# Fitting an antibody to the J domain of HscB

A patch that mixes oily and charged side chains poses a chemical problem. Covering a leucine or phenylalanine releases water favorably, but covering the arginine or glutamate beside it can cost that charge its solvation. The site here, formed by helices and adjoining loops in the J domain of the co-chaperone HscB homolog from Pasteurella multocida, has just this mixture.

Target sequence: NPFNIFDLPVDFHVDQATLSARYLALQKSLHPDNFTTHSAQEQRLAMQRSAEVNDALQILKDPILRAETIIAI

Starting antibody Fv: VH: EVQLVQSGAEVKKPGSSVKVSCKASGYLSNFNSIHWVRQAPGQGLEWIGEIFPFFGIAKYNQKFKDRATLTVDKSTSTAYMELSSLRSEDTAVYYCARKDLLLPNASIPVWGQGTLVTVSS VL: DIQMTQSPSSVSASVGDRVTITCKASQSISDSLAWYQQKPGKSPKLLIYKASNLQSGVPSRFSDSGSGTDFTLTISSLQPEDFATYFCQQNFSDPYTFGGGTKVEIK

Modelled complex:
């Protein structure tokens, strides 16, 4: 659920400033520089999580994808 | 207000392991991380590591990386710190502390009550 | 590892006194410094974050000055509830490290 990823209520209205700030906070924590000494498995997991955050952002930025996601919930 | 409640005091023998729990009274969001810090009697504070519930990955102080394991059970909002191969110098109060990633980096405002772990032969 | 050197280790002071506590980092940490207060048997309480920002609910008699490597916590007029141990912490670089603490005692 992309709303849950950003700790947002399930609502068609999404405050874009809040979404952007939360996106940047998660990506800062997932930045590859934080994991250079971690195992290859851990680095792959961080990359998977980063991709999930990116996908969730794209869904919530697009009014059509956002609406489709709300309906599927 | 979110509170962190830790498991009770433990007495352990050298060479054994301890697992301390840290339950959040509310929801642990993807924007929370849990830090673990210890304080030996009469001593300062020492950072053990940090775990992010969303990632399922922990960062460790290198001093502890071979002996410490941090985990989170998101369904129960409970973080765990396990320390193996215990020695007498591991005797300390162990704190969990919750950081909100949306707050400035120098801010860890929410701390558990502490768990005394005593390692004696 | 960034070493945080805190001084003095203790200070005896009276209510109303101005108290200063210094914290020195072994390398620049920019403004990534926090100050905590800890009373016996209690967990640390955040006072100041990012070097100059007072945590909500913390009295204005607490302040910080400095950046880079040298930081000073000031209590402008010591109150009875301020007798505690104070720690600085850097969160610029892993592992996050704490100063050794300064015990502020009534005299």
């Amino acid at each position: 659920n992309p709303f849950n990823i950003f700790d947002l209520p399930v609502d068609f209205h999404v405050d874009q400033a809040t979404l952007s700030a939360r996106y940047l906070a998660l990506q800062k924590s997932l930045h590859p520089d934080n994991f250079t000494t971690h195992s290859a498995q851990e680095q792959r997991l961080a990359m998977q999580r980063s991709a999930e955050v990116n996908d969730a952002l794209q869904i919530l930025k697009d009014p059509i994808l956002r609406a489709e996601t709300i309906i599927a919930i | 207000e979110v509170q962190l409640v830790q498991s009770g005091a433990e007495v352990k023998k050298p060479g054994s392991s301890v697992k301390v729990s840290c339950k959040a009274s509310g929801y642990l969001s993807n924007f929370n991380s849990i830090h673990w810090v210890r304080q030996a009697p009469g001593q300062g504070l020492e950072w053990i590591g940090e775990i992010f519930p969303f990632f399922g990955i922990a960062k460790y102080n290198q001093k502890f990386k071979d002996r410490a394991t941090l985990t989170v059970d998101k369904s129960t909002s409970t973080a765990y710190m396990e320390l193996s191969s215990l020695r007498s110098e591991d005797t300390a109060v162990y704190y969990c502390a919750r950081k909100d990633l949306l707050l400035p980096n120098a801010s860890i405002p929410v701390w558990g009550q502490g768990t005394l772990v005593t390692v004696s032969s | 590892d960034i070493q945080m050197t805190q001084s003095p280790s203790s200070v005896s002071a009276s209510v109303g006194d101005r108290v200063t506590i210094t914290c020195k980092a072994s390398q620049s940490i920019s403004d990534s410094l926090a100050w905590y207060q800890q009373k016996p048997g209690k967990s640390p309480k955040l006072l100041i974050y990012k070097a100059s920002n007072l945590q909500s609910g913390v009295p204005s008699r607490f302040s910080d000055s400095g950046s880079g490597t040298d930081f000073t916590l000031t209590i402008s007029s010591l109150q009875p509830e301020d007798f505690a141990t104070y720690f600085c912490q850097q969160n610029f670089s892993d592992p996050y490290t704490f100063g050794g603490g300064t015990k502020v005692e009534i005299k």

All structures and binding outcomes here are computed predictions, with no assay behind them. Antibody residues are marked HC for heavy chain or LC for light chain, and numbering runs sequentially along each chain, without an antibody numbering scheme.

In the starting model, the second HC binding loop, CDR-H2, lays HC F54, F55 and I57 against the target, while the backbone of HC A58 hydrogen-bonds to target H38. CDR-H1 contributes HC N30 and F31, and CDR-H3 sets HC L102 against target R22. Each mutant is made from the running best, initially this design, and compared with it.

## HC F54R

HC F54R reduces predicted binding. The original phenylalanine rests against target R49 and V53, whereas the arginine cannot be placed reliably. A likely reason is that it puts a positive charge beside another arginine and a nonpolar valine. HC F54 stays.

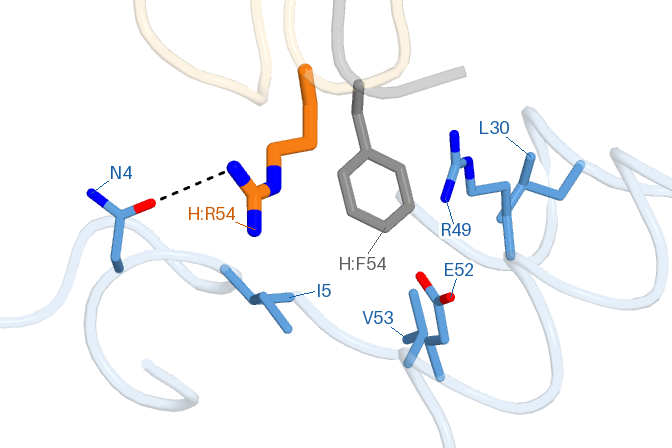
HC F54R is shown with the old side chain in gray, the new one in orange, and target residues including I5, L30, R49 and V53 in blue. Dashes in these pictures mark polar contacts in a single prediction; the discussion ignores those that don't recur across predictions.

## HC F31H and HC F54W

With HC F31H and F54W together, predicted binding is reduced. HC F31 normally lies against target F6, D7, R22, A25 and L26, and neither new side chain settles into a dependable position. Histidine may be too polar for its patch, or tryptophan too bulky beside target R49 and V53, but this mutant cannot separate the effects. Both changes are dropped.

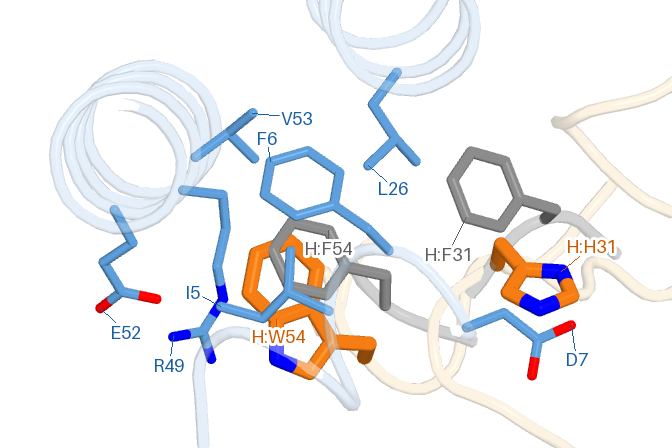
HC F31H and F54W are shown with target residues including F6, D7, L26, R49 and V53.

## HC F54I

HC F54I leaves predicted binding essentially unchanged. Isoleucine meets target I5 in place of R49 and V53. Its neighbor HC F55 takes up target V53 while releasing S29 and F35, and HC Q62 reaches target T37. A sizable aliphatic group can apparently stand in for the ring, with contacts redistributed around it. The starting design remains the running best.

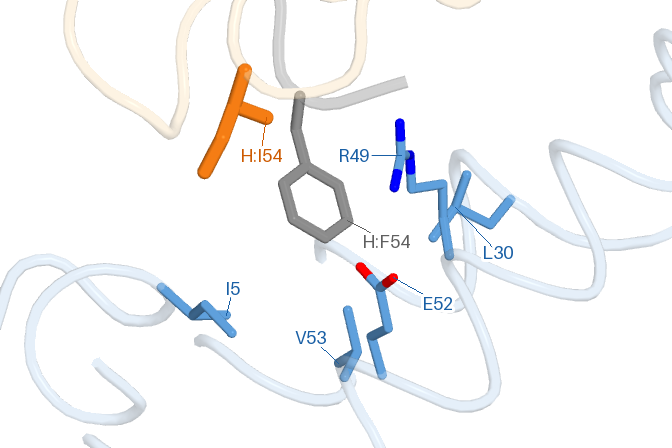
HC F54I is shown with target I5, L30, R49, E52 and V53.

## HC F55Y

Predicted binding is about the same with HC F55Y. Phenylalanine contacts target S29, L30 and F35; tyrosine keeps L30 and F35 and hydrogen-bonds to the backbone of S29. An added hydrogen bond need not be a net gain, because both partners must first give up water, and that trade may cancel out here. The change is not kept.

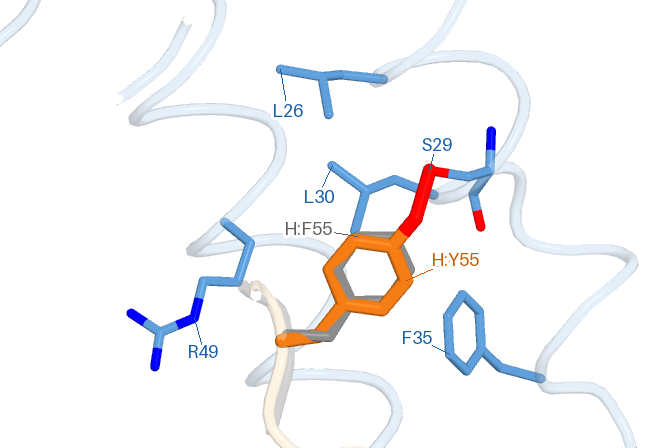
HC F55Y is shown among target L26, S29, L30, F35 and R49.

## HC K59H

HC K59H improves predicted binding. The lysine, in CDR-H2, only grazes target H38. Histidine nestles against target N34, F35 and H38 and forms a hydrogen bond to the N34 backbone. Its compact ring offers both a flat face and polar nitrogens, which plausibly suits this partly aromatic, partly polar stretch. This mutant becomes the running best.

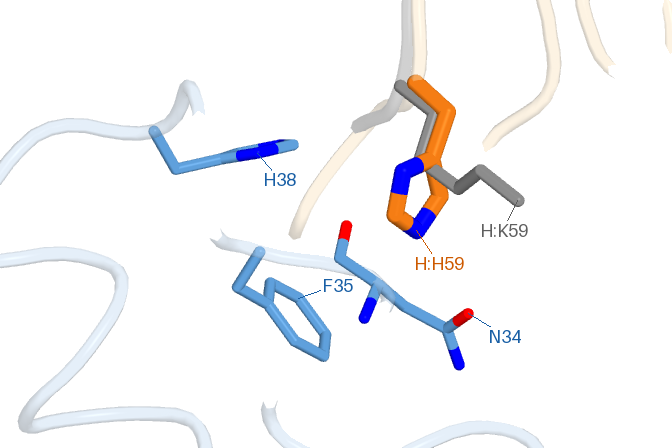
HC K59H is shown beside target N34, F35 and H38.

## HC I57L

Predicted binding is reduced by HC I57L. In the running best, isoleucine touches target F35, E42 and L45, and leucine exchanges E42 for A46. The neighbors also change: HC F54 loses target V53, HC F55 loses target S29, and HC H59 loses its hydrogen bond to target N34. Since the two side chains are isomers, the likely cause is their different branching, which may disturb how the loop sits. HC I57 is retained.

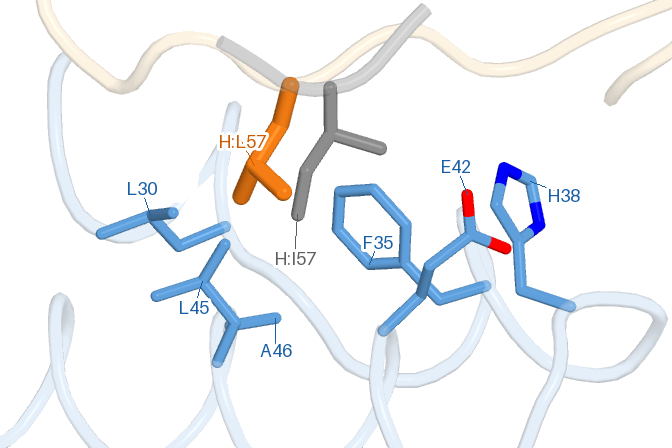
HC I57L is shown with target residues including F35, E42, L45 and A46.

## HC F31N

HC F31N sharply reduces predicted binding. The phenyl ring spans target F6, D7, R22, A25 and L26, but the model finds no trustworthy placement for asparagine. A small polar amide probably cannot replace that broad nonpolar cover. The earlier mutant containing HC F31H fits this reading, though it carries a second change. HC F31 stays.

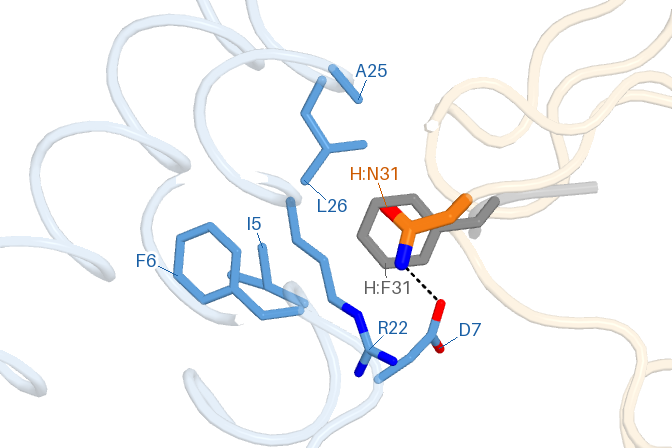
HC F31N is shown with target I5, F6, D7, R22, A25 and L26.

## LC S32Y and LC D94N

Together, LC S32Y and D94N improve predicted binding. They lie in CDR-L1 and CDR-L3, respectively, and neither position holds a consistent target contact before or after. One change adds an aromatic ring and the other removes a negative charge, but the contacts do not explain the gain, and neither can take the credit alone. Both join HC K59H in the running best.

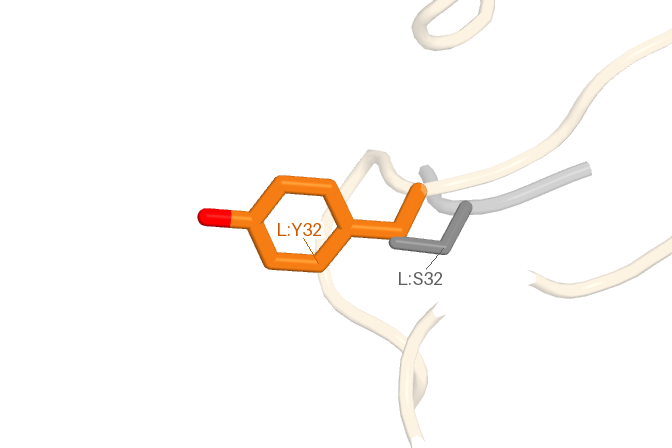
LC S32Y is shown, with no target residue close enough to be drawn.

## HC H59K and HC L101V

Combining HC H59K with HC L101V greatly reduces predicted binding. Histidine's packing against target N34, F35 and H38 is given up, along with its hydrogen bond. HC L101, in CDR-H3, only brushes target A25 and S29 to begin with, and the positions of both replacements are uncertain. Histidine has more to lose, but the pair alone cannot assign the cause. Neither change is carried forward.

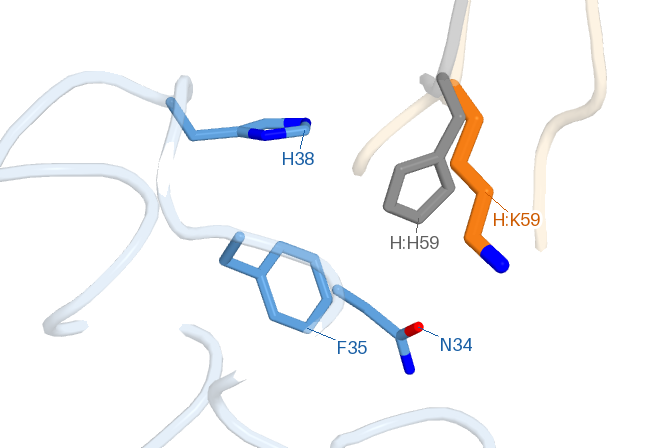
HC H59K is shown with target N34, F35 and H38.

## HC F55W and HC L102Q

Predicted binding is much reduced when HC F55W accompanies HC L102Q. Tryptophan keeps the phenylalanine's current contacts with target L30 and R49 but loses F35. Glutamine merely skims target R22 and A25, where leucine rests against R22. A new hydrogen bond from HC K65 to the target T37 backbone does not compensate. Excess bulk, lost nonpolar contact or both could be responsible, and the running best stands.

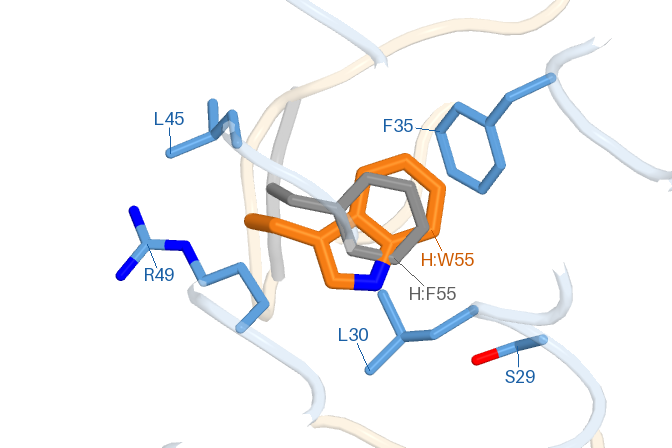
HC F55W is shown among target S29, L30, F35, L45 and R49.

## HC H59K

On its own, HC H59K strongly reduces predicted binding. The ring's contacts with target N34, F35 and H38 give way to a lysine with no well-defined placement. This reversal therefore suffices for a large loss without HC L101V, whose own effect remains unknown. It also agrees with the earlier gain from histidine, which is kept.

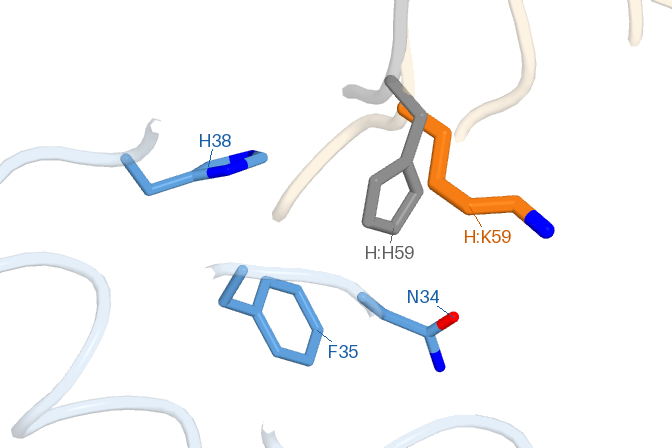
The single change HC H59K is shown beside target N34, F35 and H38.

## HC F54R on the updated background

HC F54R, now in a design carrying HC H59, LC Y32 and LC N94, greatly reduces predicted binding. Again, a ring seated against target R49 and V53 is exchanged for an arginine that the model cannot position with assurance. Gains elsewhere do not seem to offset the suspected charge mismatch, and the change is discarded.

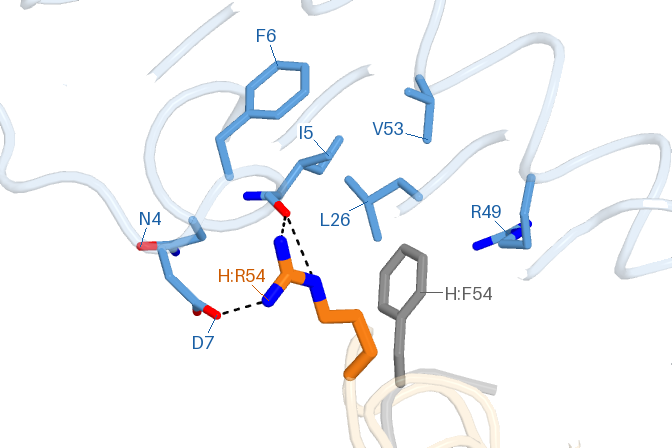
HC F54R is shown with target residues including I5, L26, R49 and V53.

## HC F54N

With HC F54N, predicted binding is severely reduced. Asparagine finds no clear seat where phenylalanine meets target R49 and V53. Because it is neutral, charge repulsion cannot explain every loss at this position; removing nonpolar surface probably matters too. The running best keeps its phenylalanine.

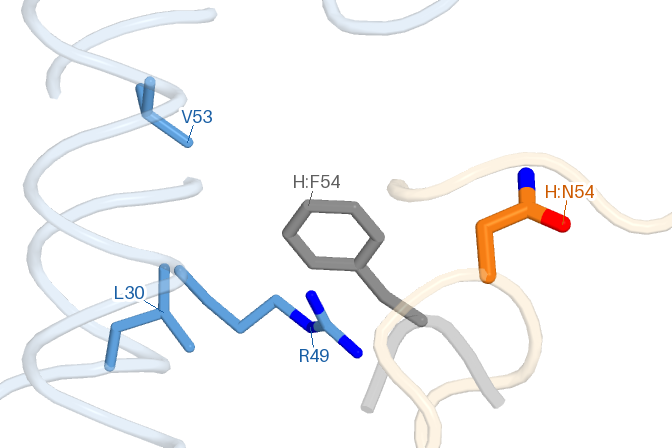
HC F54N is shown with target L30, R49 and V53.

## HC F54A

HC F54A brings a large reduction in predicted binding. Alanine gives up target R49 and V53 and makes only glancing contact with L26, while HC I57 loses target L45. HC N30 gains hydrogen bonds and packing with target D7, but these do not make up the difference. Set beside the tolerated isoleucine, this suggests that the position needs size as well as nonpolar character. The change is dropped.

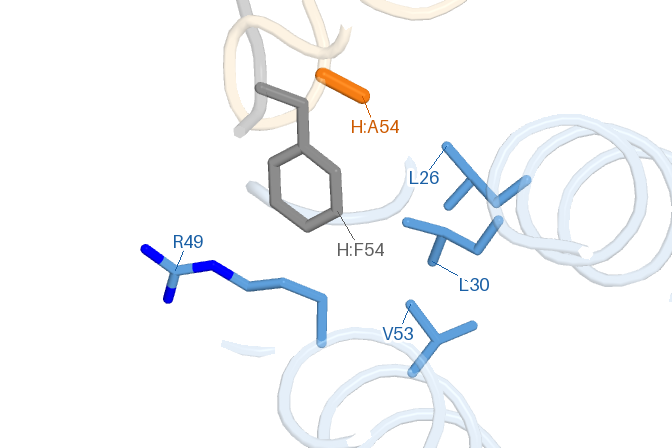
HC F54A is shown with target L26, L30, R49 and V53.

## HC P53V

Predicted binding is greatly improved by HC P53V. Neither proline nor valine makes lasting contact with the target, but the adjacent HC F54 now also lies against target L26. Proline's ring restricts the backbone, so replacing it may let CDR-H2 seat the phenylalanine more fully. This mutant becomes the running best.

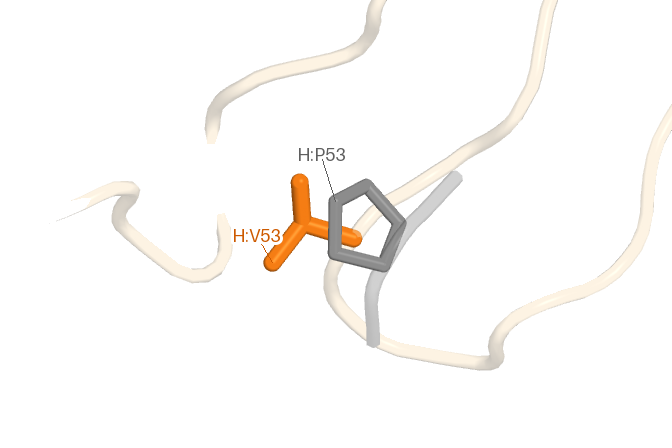
HC P53V is shown, with no target residue near enough to be drawn.

## The resulting design

The best design overall carries HC P53V, HC K59H, LC S32Y and LC D94N. Its predicted binding is greatly improved over the start, and its interface is modelled with confidence.

Its sequence: VH: EVQLVQSGAEVKKPGSSVKVSCKASGYLSNFNSIHWVRQAPGQGLEWIGEIFVFFGIAHYNQKFKDRATLTVDKSTSTAYMELSSLRSEDTAVYYCARKDLLLPNASIPVWGQGTLVTVSS VL: DIQMTQSPSSVSASVGDRVTITCKASQSISDYLAWYQQKPGKSPKLLIYKASNLQSGVPSRFSDSGSGTDFTLTISSLQPEDFATYFCQQNFSNPYTFGGGTKVEIK

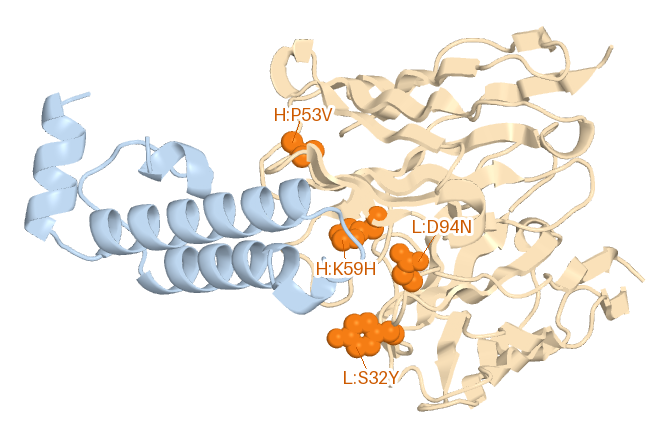
The whole complex is shown with the target in pale blue, the antibody in pale orange, and side chains that differ from the start as orange spheres.

## What this target wants from a binder

The predictions favor a broad nonpolar face built from CDR-H1 and CDR-H2. Phenylalanine at HC 31 covers the patch around target F6, A25 and L26. HC 54 calls for a substantial hydrophobic side chain, and in the best design its phenylalanine reaches target I5, L26, L30, R49 and V53. HC 55 accepts phenylalanine or tyrosine against target L30 and F35, while HC 57 prefers isoleucine to leucine beside target F35 and L45.

Around this core, the models favor histidine over lysine at HC 59, against target N34, F35 and H38, although its hydrogen bond is not evident in the best design. HC N30 and the HC A58 backbone supply hydrogen bonds, and HC L102 covers target R22. Positions without direct contact also matter: valine at HC 53 is favored, as are LC Y32 and N94 as a pair.

The predictions argue against arginine, asparagine or alanine at HC 54 and asparagine at HC 31. Tryptophan at HC 54 or 55, histidine at HC 31 and glutamine at HC 102 are suspect, though each appears only alongside another change. Across these mutants, extra hydrogen bonds do not restore predicted binding when well-fitted nonpolar contact is lost.